# Side-chain edits at the interface of a nanobody and a UBL3-like protein

The target is a UBL3-like ubiquitin domain-containing protein from Trebouxiophyceae.

Target sequence: MGANEVAVRFRHTCGVDSGPYPFPLAASISSLKEKLLAEWPAEGPLAGERPASVAEIKLICSGKFLENNVVLGSLKHVLGEPGSDVVVTMHVVLRPPLPAKAPAAPKAKEPESKSCCCIS

Starting nanobody (VHH), numbered sequentially along the chain: QVQLVESGGGLVQAGGSLRLSCTASGYSISTASLAWYRQAPGKERELVAAISYLGSTHYADSVKGRFTISRDNTKNTVSLQMDSLKPEDTAVYYCNALLFDWEEGTMDEFWGQGTQVTVSS

The predicted pose of the binder on its target:
């Protein structure tokens, strides 16, 4: 891996971090999800929550879910200079288990995101 | 609007116990991930304990076995039971909530004002 990499830390909703892992700037969000699933811990608080597929994973940076086709290099506002020591933090959200029936009503809009960045 | 209000802080002798409580208003916490952070003077804010909307818990190594996080969705509260307190547990403790909307693909983060915990030797 050359100097055109960025370190990504995955922050799980239970407070555990995975990584950081190096990714090329050309890496897509879907490839980040694939790495996360491939490296899913066999032990610890996350072991019982391993998702069945990447479709059950959403990644959040700066308070927004990242679509699968987004490329890391396009997130320049949260990246440092190429080859820098910056570690990008992304939140990992797993599909909630809904046993019988999911809520049907769509949300109209959200409050403005605050202090949402990849490092928090 | 969402508000988080902490209570239960105070002064306690080493070896003692304290229970922090945080009550949310304006939203249900049933689909939120909840955490307690702490910050001692001159130090960075650090995670103490977290409980996800999936039921998983995590504790900082320094508090494992001594602290217990729990949630009561009917009272819209998250609590931190702190046993076997040490002087190094002295800090301001903050309640944190992460609200996720899977369908809309959004996250909102909220913080309480903090409550002081002081452990004397």
């Amino acid at each position: 891996m050359g100097a055109n990499e960025v370190a990504v830390r995955f922050r799980h909703t239970c407070g555990v971090d995975s990584g950081p892992y190096p990714f090329p700037l050309a890496a897509s969000i879907s490839s980040l999800k694939e790495k996360l699933l491939a490296e899913w811990p066999a032990e610890g608080p996350l072991a019982g929550e391993r998702p069945a597929s990447v479709a059950e994973i959403k990644l959040i940076c700066s308070g927004k879910f990242l679509e699968n086709n987004v490329v890391l290099g396009s997130l320049k506002h949260v990246l440092g200079e190429p080859g820098s020591d910056v570690v990008v933090t992304m939140h990992v959200v797993l599909r909630p288990p809904l046993p019988a029936k999911a809520p049907a009503a769509p949300k109209a809009k959200e409050p403005e995101s605050k202090s949402c960045c990849c490092i928090s | 609007q969402v508000q988080l209000v902490e209570s239960g802080g105070g002064l306690v002798q080493a070896g003692g116990s304290l229970r922090l409580s945080c009550t949310a208003s304006g939203y249900s916490i049933s689909t939120a991930s909840l955490a307690w952070y702490r910050q001692a003077p001159g130090k960075e804010r650090e995670l103490v304990a977290a409980i996800s909307y999936l039921g998983s818990t995590h504790y900082a190594d320094s508090v494992k076995g001594r602290f217990t996080i729990s949630r009561d969705n009917t009272k819209n509260t998250v609590s931190l039971q702190m046993d076997s307190l040490k002087p190094e547990d002295t800090a301001v403790y903050y309640c944190n909530a992460l609200l996720f909307d899977w369908e809309e693909g959004t996250m909102d983060e909220f913080w309480g004002q903090g409550t002081q915990v002081t452990v004397s030797s």

All structures and binding outcomes described here are computed predictions, and none has been measured.

## CDR2 and CDR3 beside the target's L94 and F65

The first trial is L54Y, in the binder's CDR2, and on the matter of this edit, predicted binding is essentially unaffected. The original leucine rests against the target's E49, L94 and P97. Tyrosine keeps these partners and adds a hydrogen bond to the backbone of target R95, while the neighbouring binder residue Y53 comes into contact with P97. The added contacts bring no clear benefit, perhaps because a hydrogen bond to the target only replaces one to water. The starting sequence remains the working design, the best so far and the basis for the next edit.

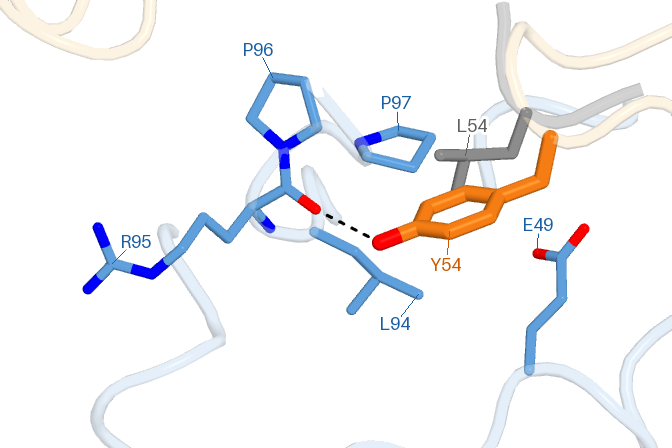
L54Y, with the old side chain in gray, the new one in orange, and target residues E49, L94, R95, P96 and P97 in blue. Only one of the repeated predictions is pictured each time, with dashes for its possible hydrogen bonds; some don't hold up in repeat predictions, and the text doesn't count them.

The takeaway for W102L, in CDR3, is that predicted binding deteriorates. The tryptophan spans the target's E56 to K58 and V93 to P96, and its backbone forms a hydrogen bond with K58. With leucine, the binder cannot be placed reliably on the target, so there are no new contacts to compare. A small aliphatic side chain plausibly cannot cover the surface that the broad indole ring does. W102 is retained.

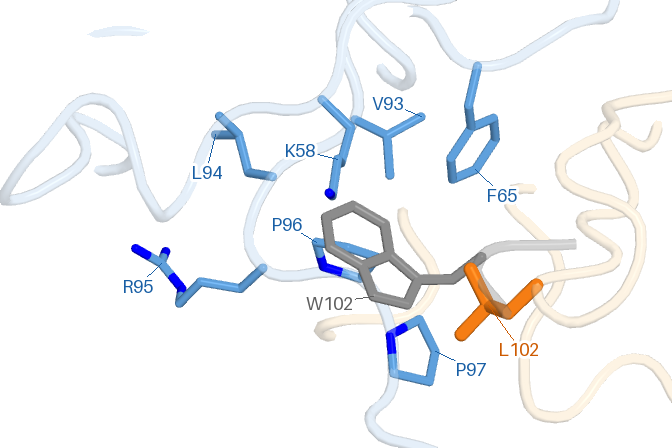
W102L, shown with target residues K58, F65 and V93 to P97.

When introduced into CDR3, G105R improves predicted binding to the target. Glycine only grazes the target's F65, whereas arginine lies against it, shares a hydrogen bond with it between the two backbones, and forms a salt bridge with target E67. Arginine seems suited to this site because its long aliphatic stem can cover an aromatic residue while its charged tip reaches a carboxylate.

The binder also shifts. Its Y53 gains contact with target R95 and P97 and a hydrogen bond to the R95 backbone, while its S33 draws away from target T13 and its L54 from target E49. The gain may therefore reflect the new placement as well as the local chemistry. G105R enters the working design.

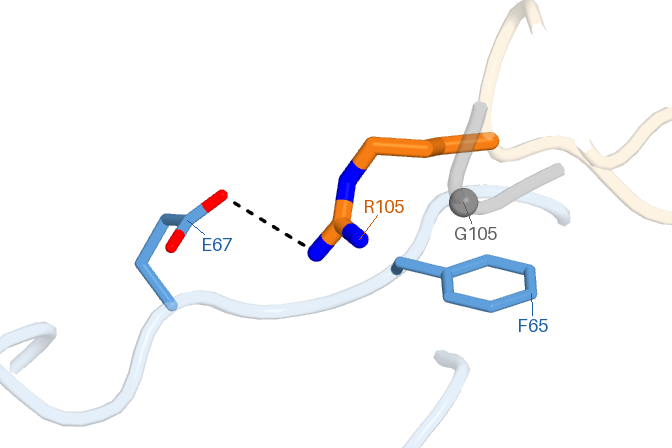
G105R, shown with target residues F65 and E67.

## Around the target's T13 and C14

For S33D, in CDR1, the predicted outcome is a large loss of affinity. In the working design the serine makes only glancing contact with the target's T13, and the aspartate variant has no dependable bound arrangement. So slight a contact does not explain so large an effect. One possibility is that a carboxylate here would be shielded from water without a positive partner. Serine stays.

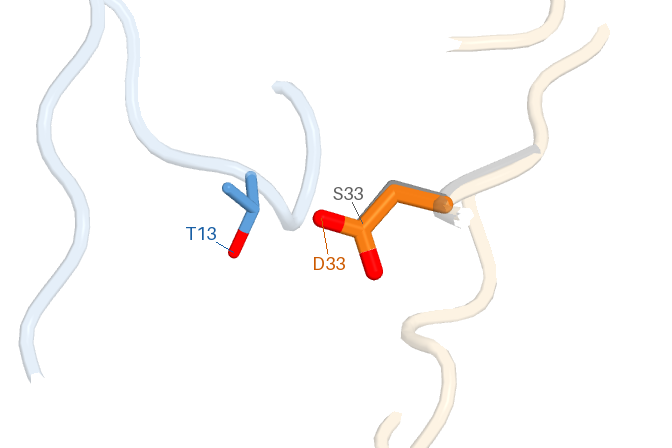
S33D beside target T13, with the variant laid onto the earlier design's pose.

Relative to the working design, H58Y in CDR2 makes the nanobody a poorer predicted binder. Histidine touches the target's C14, V16 and P45. Tyrosine keeps V16 and P45 but loses C14, and the binder moves on the target. This suggests that the longer aromatic side chain does not fit as closely beside C14, and the edit is set aside.

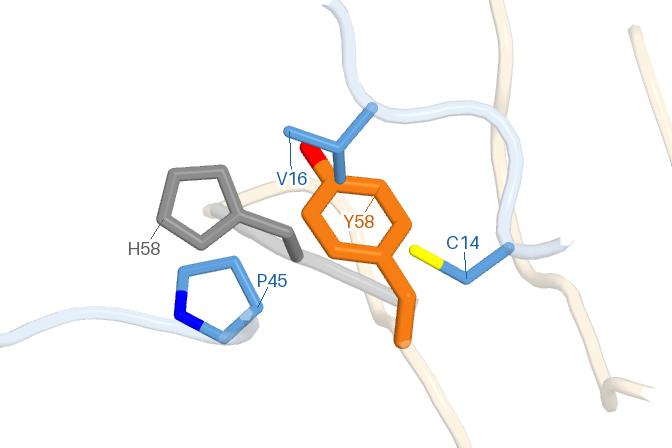
H58Y, shown with target residues C14, V16 and P45.

In the case of S52F, also in CDR2, predicted binding suffers severely. The small serine sits directly against the target's T13 and C14, and with phenylalanine no trustworthy complex emerges. The likely reason is steric, since a phenyl ring in a space suited to a hydroxyl group would hold CDR2 away from the target loop. The working design keeps S52.

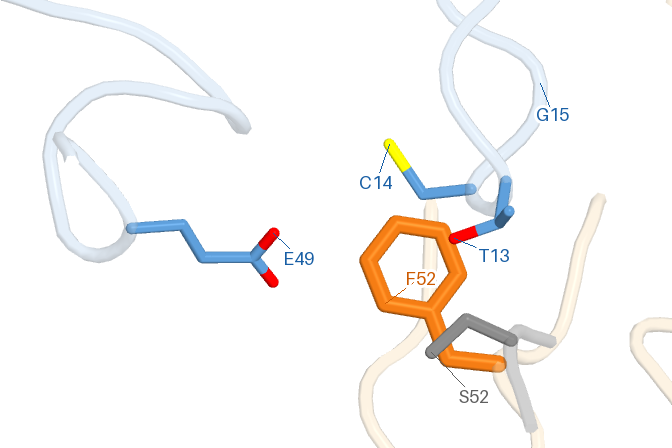
S52F near target residues T13, C14, G15 and E49, with the variant laid onto the earlier design's pose.

The finding for H58N is that predicted binding improves. Asparagine gives up the histidine's contact with target V16, keeps those with C14 and P45, and adds a hydrogen bond to the C14 backbone. Tyrosine at this position retained V16, lost C14 and fared worse, so the two trials together suggest that C14 is the more valuable partner. A short amide is well shaped to bond with an exposed peptide group in a loop. H58N is carried forward alongside G105R.

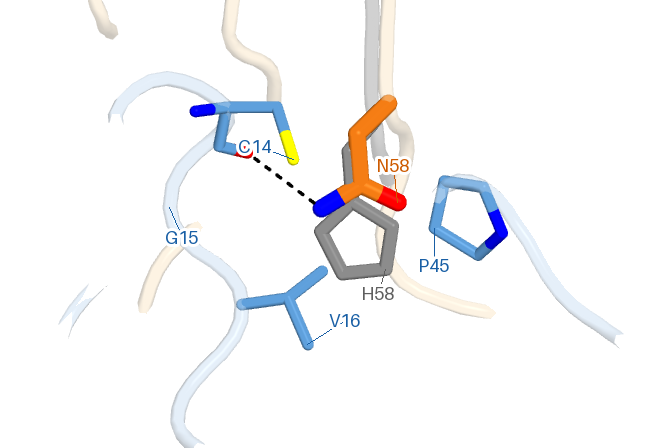
H58N, shown with target residues C14, G15, V16 and P45.

When introduced into this updated binder, S52T has no appreciable effect on predicted binding. Threonine maintains the serine's contact with target C14 but not that with T13, and the binder's T31 parts from target P97. The position appears to tolerate an extra methyl group on a side chain that remains small and polar. Since the edit offers no advantage, serine is kept.

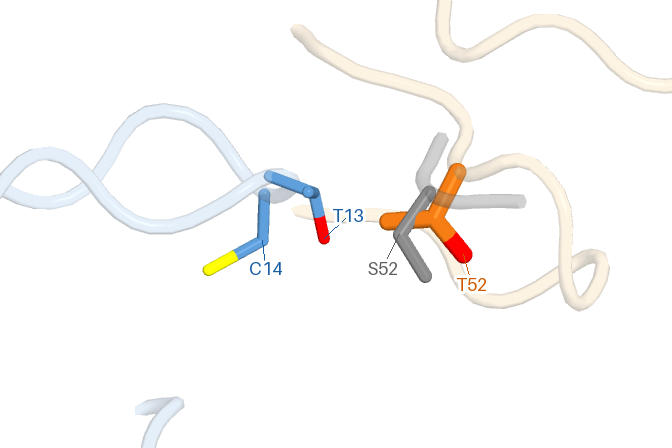
S52T, shown with target residues T13 and C14.

For S52F, now tried with N58 in place, the predicted outcome is again a large loss of affinity. The serine's close fit against target T13 and C14 once more gives way to a complex whose geometry is uncertain. Having a smaller residue at binder position 58 does not rescue the ring, which supports the inference that the limit on size belongs to position 52 itself. The edit is discarded.

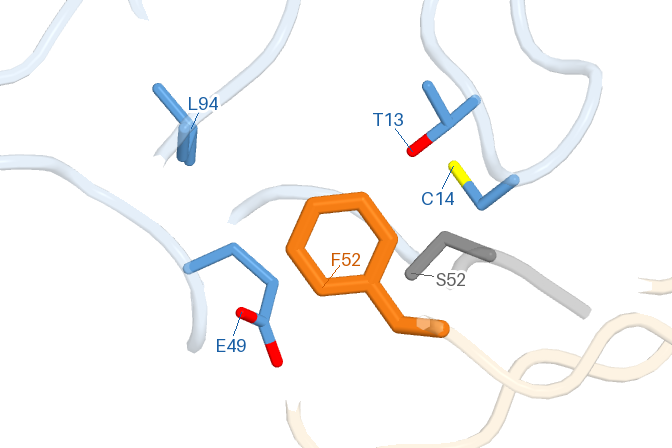
S52F, shown with target residues T13, C14, E49 and L94.

## The target's V93 and the proline-rich segment beyond it

Compared with the working design, Y53A in CDR2 yields a poorer predicted binder. The tyrosine lies against the target's T13, V93, R95, P96 and P97 and forms hydrogen bonds to the backbone of L94 and R95. Alanine makes no lasting contact with the target.

Elsewhere, binder T31 and W102 lose target P97, and binder L54 loses R95. Binder S33 regains its hydrogen bond to the T13 backbone and W102 meets target K58, but these gains apparently do not compensate. Because alanine removes both the ring and the hydrogen bonds, this trial alone cannot say which matters more. The edit is not adopted.

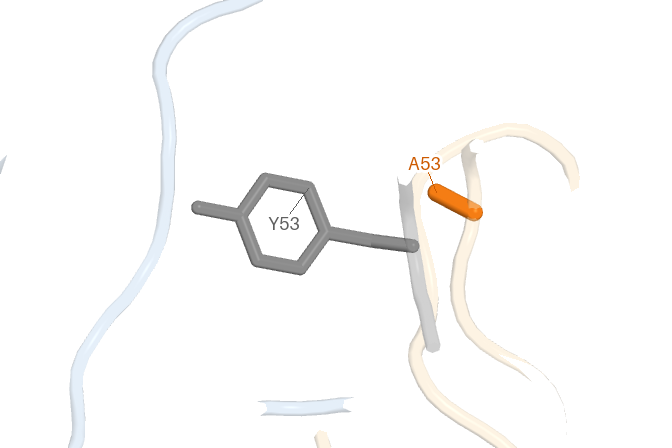
Y53A, with the old binder laid onto the new pose and no target residue close enough to be drawn.

As for W102D, in CDR3, predicted binding suffers greatly. In the current arrangement the tryptophan covers the target's F65, V93, R95, P96 and P97, whereas aspartate reaches only P96. Binder Y53 and L54 also cease to rest against R95. Although the target's K58 and R95 offer positive charges in this region, no salt bridge appears. Taken with the leucine trial, the result suggests that this site needs a large, flat, mostly nonpolar side chain, and W102 stays.

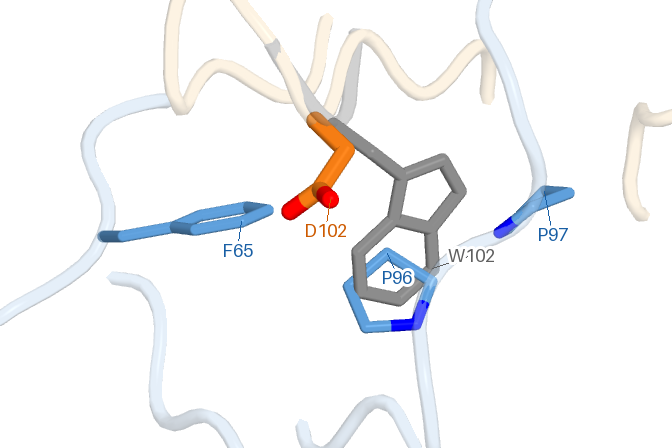
W102D with target residues F65, P96 and P97, the old binder being laid onto the new pose.

The takeaway for E103D, at the next CDR3 position, is that predicted binding holds roughly steady. Glutamate merely brushes the target's K101, and the shorter aspartate has no persistent partner. The edit preserves the charge and sacrifices very little contact, as would fit a position on the rim of the interface. The working design is unchanged.

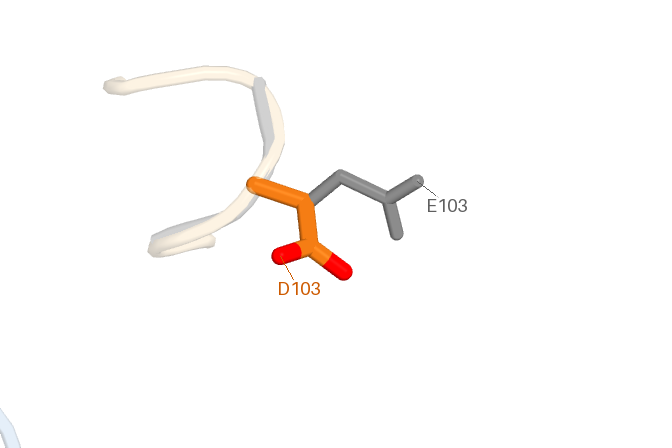
E103D, with the old binder laid onto the new pose and no target residue near enough to appear.

When introduced into CDR3, F100L leaves predicted binding about where it was. Phenylalanine contacts the target's T13, I60 and V93, and leucine retains only V93. In CDR2, L54 exchanges target R95 for E49 and L94, while Y53 no longer lies against R95 and P96. A hydrophobic contact with V93 may be most of what position 100 needs to supply, or the adjustments in CDR2 may offset what is lost. F100 is kept.

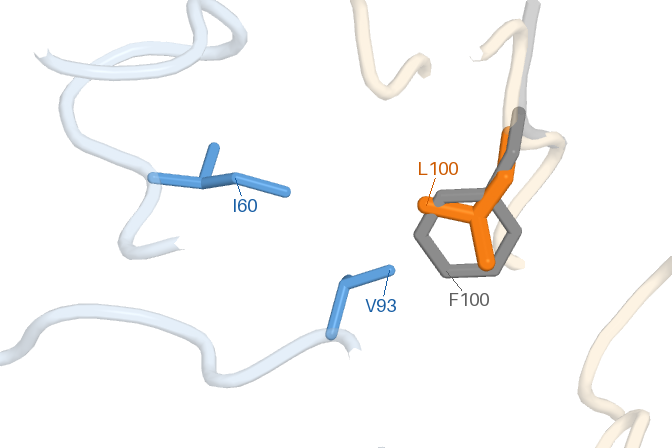
F100L with target residues I60 and V93, the old binder being laid onto the new pose.

## CDR3 along the target's I60 to E67, and CDR2 opposite its L94

For M107L, in CDR3, the predicted outcome is a loss of affinity. Methionine and leucine both sit against the target's I60 and H91, and both form a main-chain hydrogen bond with the backbone of G63, so the contacts do not explain the difference. The flexible, unbranched methionine may simply follow this surface better than a branched side chain can. M107 remains.

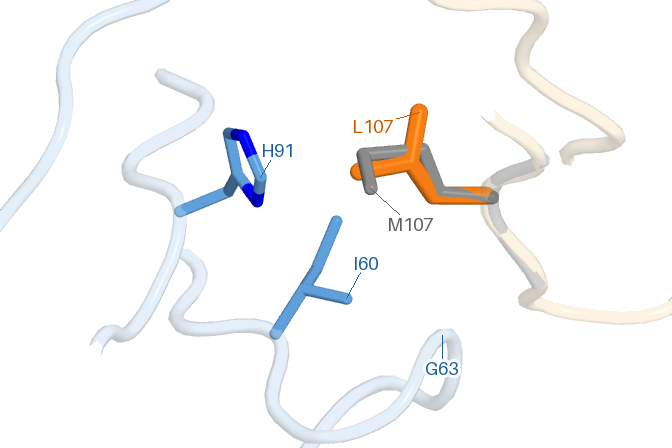
M107L with target residues I60, G63 and H91, the old binder being laid onto the new pose.

Relative to the working design, L54R in CDR2 gives a poorer predicted binder. Leucine at this stage touches the target's R95, while arginine touches L94 instead and forms no salt bridge with E49. Binder Y53 loses its contact with R95, including the hydrogen bond to that backbone, and binder T31 loses P97. Since the bulky but neutral tyrosine was tolerated here in the starting design, a positive charge near target R95 is a likelier cause than size. Leucine is retained.

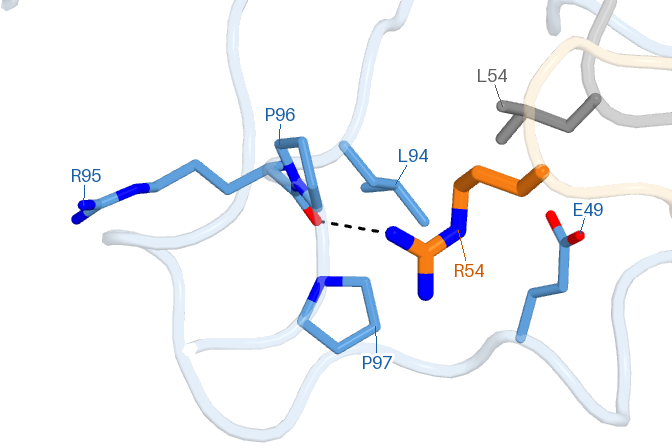
L54R, shown with target residues E49 and L94 to P97.

On the matter of R105F, in CDR3, predicted binding suffers heavily. Phenylalanine still meets the target's F65 and also reaches K58, but the salt bridge with E67 and the backbone hydrogen bond with F65 both disappear. The binder shifts as well. Its S33 and S52 gain hydrogen bonds to target T13 and E49 respectively, its T31 moves from P97 to P96, its Y53 leaves V93, and its framework residue L47 leaves G15. Both glycine and phenylalanine at position 105 lack the polar links that arginine makes, which suggests that those links matter beyond simple contact with F65. R105 stays.

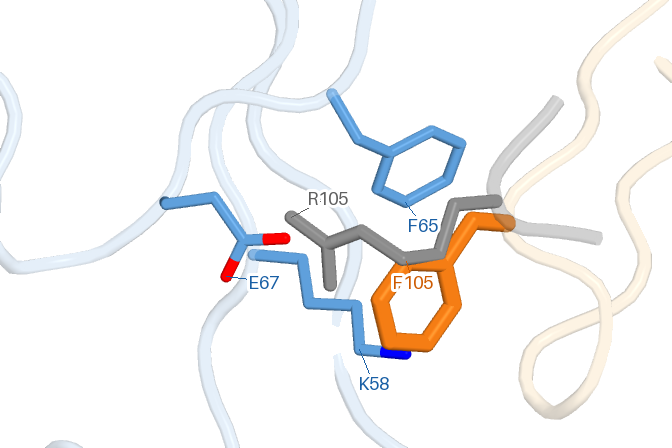
R105F with target residues K58, F65 and E67, the old binder being laid onto the new pose.

The finding for Y53N, in CDR2, is that predicted binding improves. Asparagine gives up the tyrosine's broad contact surface and its hydrogen bond to the backbone of target R95, but it preserves the bond to the L94 backbone and adds one to T13. Around it, binder S33 bonds to the T13 backbone, S52 bonds to target E49, and L54 returns to E49 while leaving R95. Binder T31 and W102 lose contact with P97.

Alanine also removed the ring and restored the S33 bond, yet fared worse, so neither change is sufficient alone. The more plausible explanation is that a compact amide links T13 to L94 while letting its CDR2 neighbours settle against E49. Y53N enters the working design.

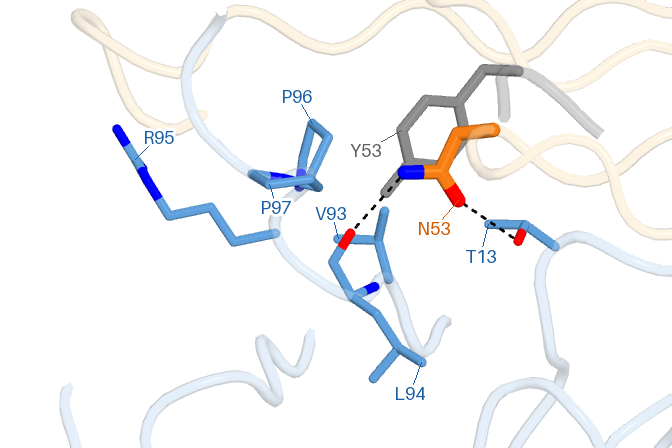
Y53N, shown with target residues T13 and V93 to P97.

## The interface as a whole

The best design overall is Y53N+H58N+G105R. It is predicted to bind far better than the starting nanobody, and its interface is modelled with confidence.

Final sequence: QVQLVESGGGLVQAGGSLRLSCTASGYSISTASLAWYRQAPGKERELVAAISNLGSTNYADSVKGRFTISRDNTKNTVSLQMDSLKPEDTAVYYCNALLFDWEERTMDEFWGQGTQVTVSS

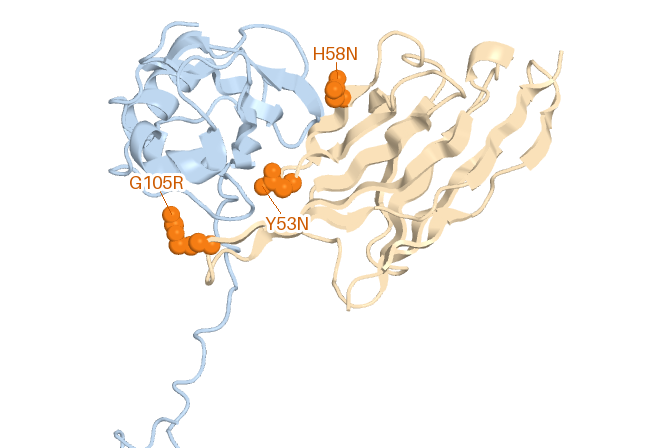
The whole final complex, with the target in pale blue, the binder in pale orange and the side chains of Y53N+H58N+G105R as orange spheres.

Around the target's T13, C14 and E49, the predictions favor small, neutral side chains that form hydrogen bonds. Binder N53 bridges T13 and the L94 backbone, N58 bonds to the C14 backbone, S33 bonds to the T13 backbone, and S52 and the unedited S56 bond to E49. Threonine is tolerated at position 52. The substitutions to avoid in this region are phenylalanine at 52, tyrosine at 58, aspartate at 33, arginine at 54 and alanine at 53.

Along CDR3, the predictions favor larger side chains. These are tryptophan at 102 across the target's K58, F65, V93, R95 and P96, methionine at 107 against I60 and H91, and arginine at 105, which lies along F65 and pairs with E67 despite the nearby positive charge of K58. Position 100 accepts either phenylalanine or leucine against V93, and position 103 accepts either acidic residue. The predictions disfavor shrinking W102, exchanging M107 for the branched leucine, or replacing R105 with a residue that cannot pair with E67.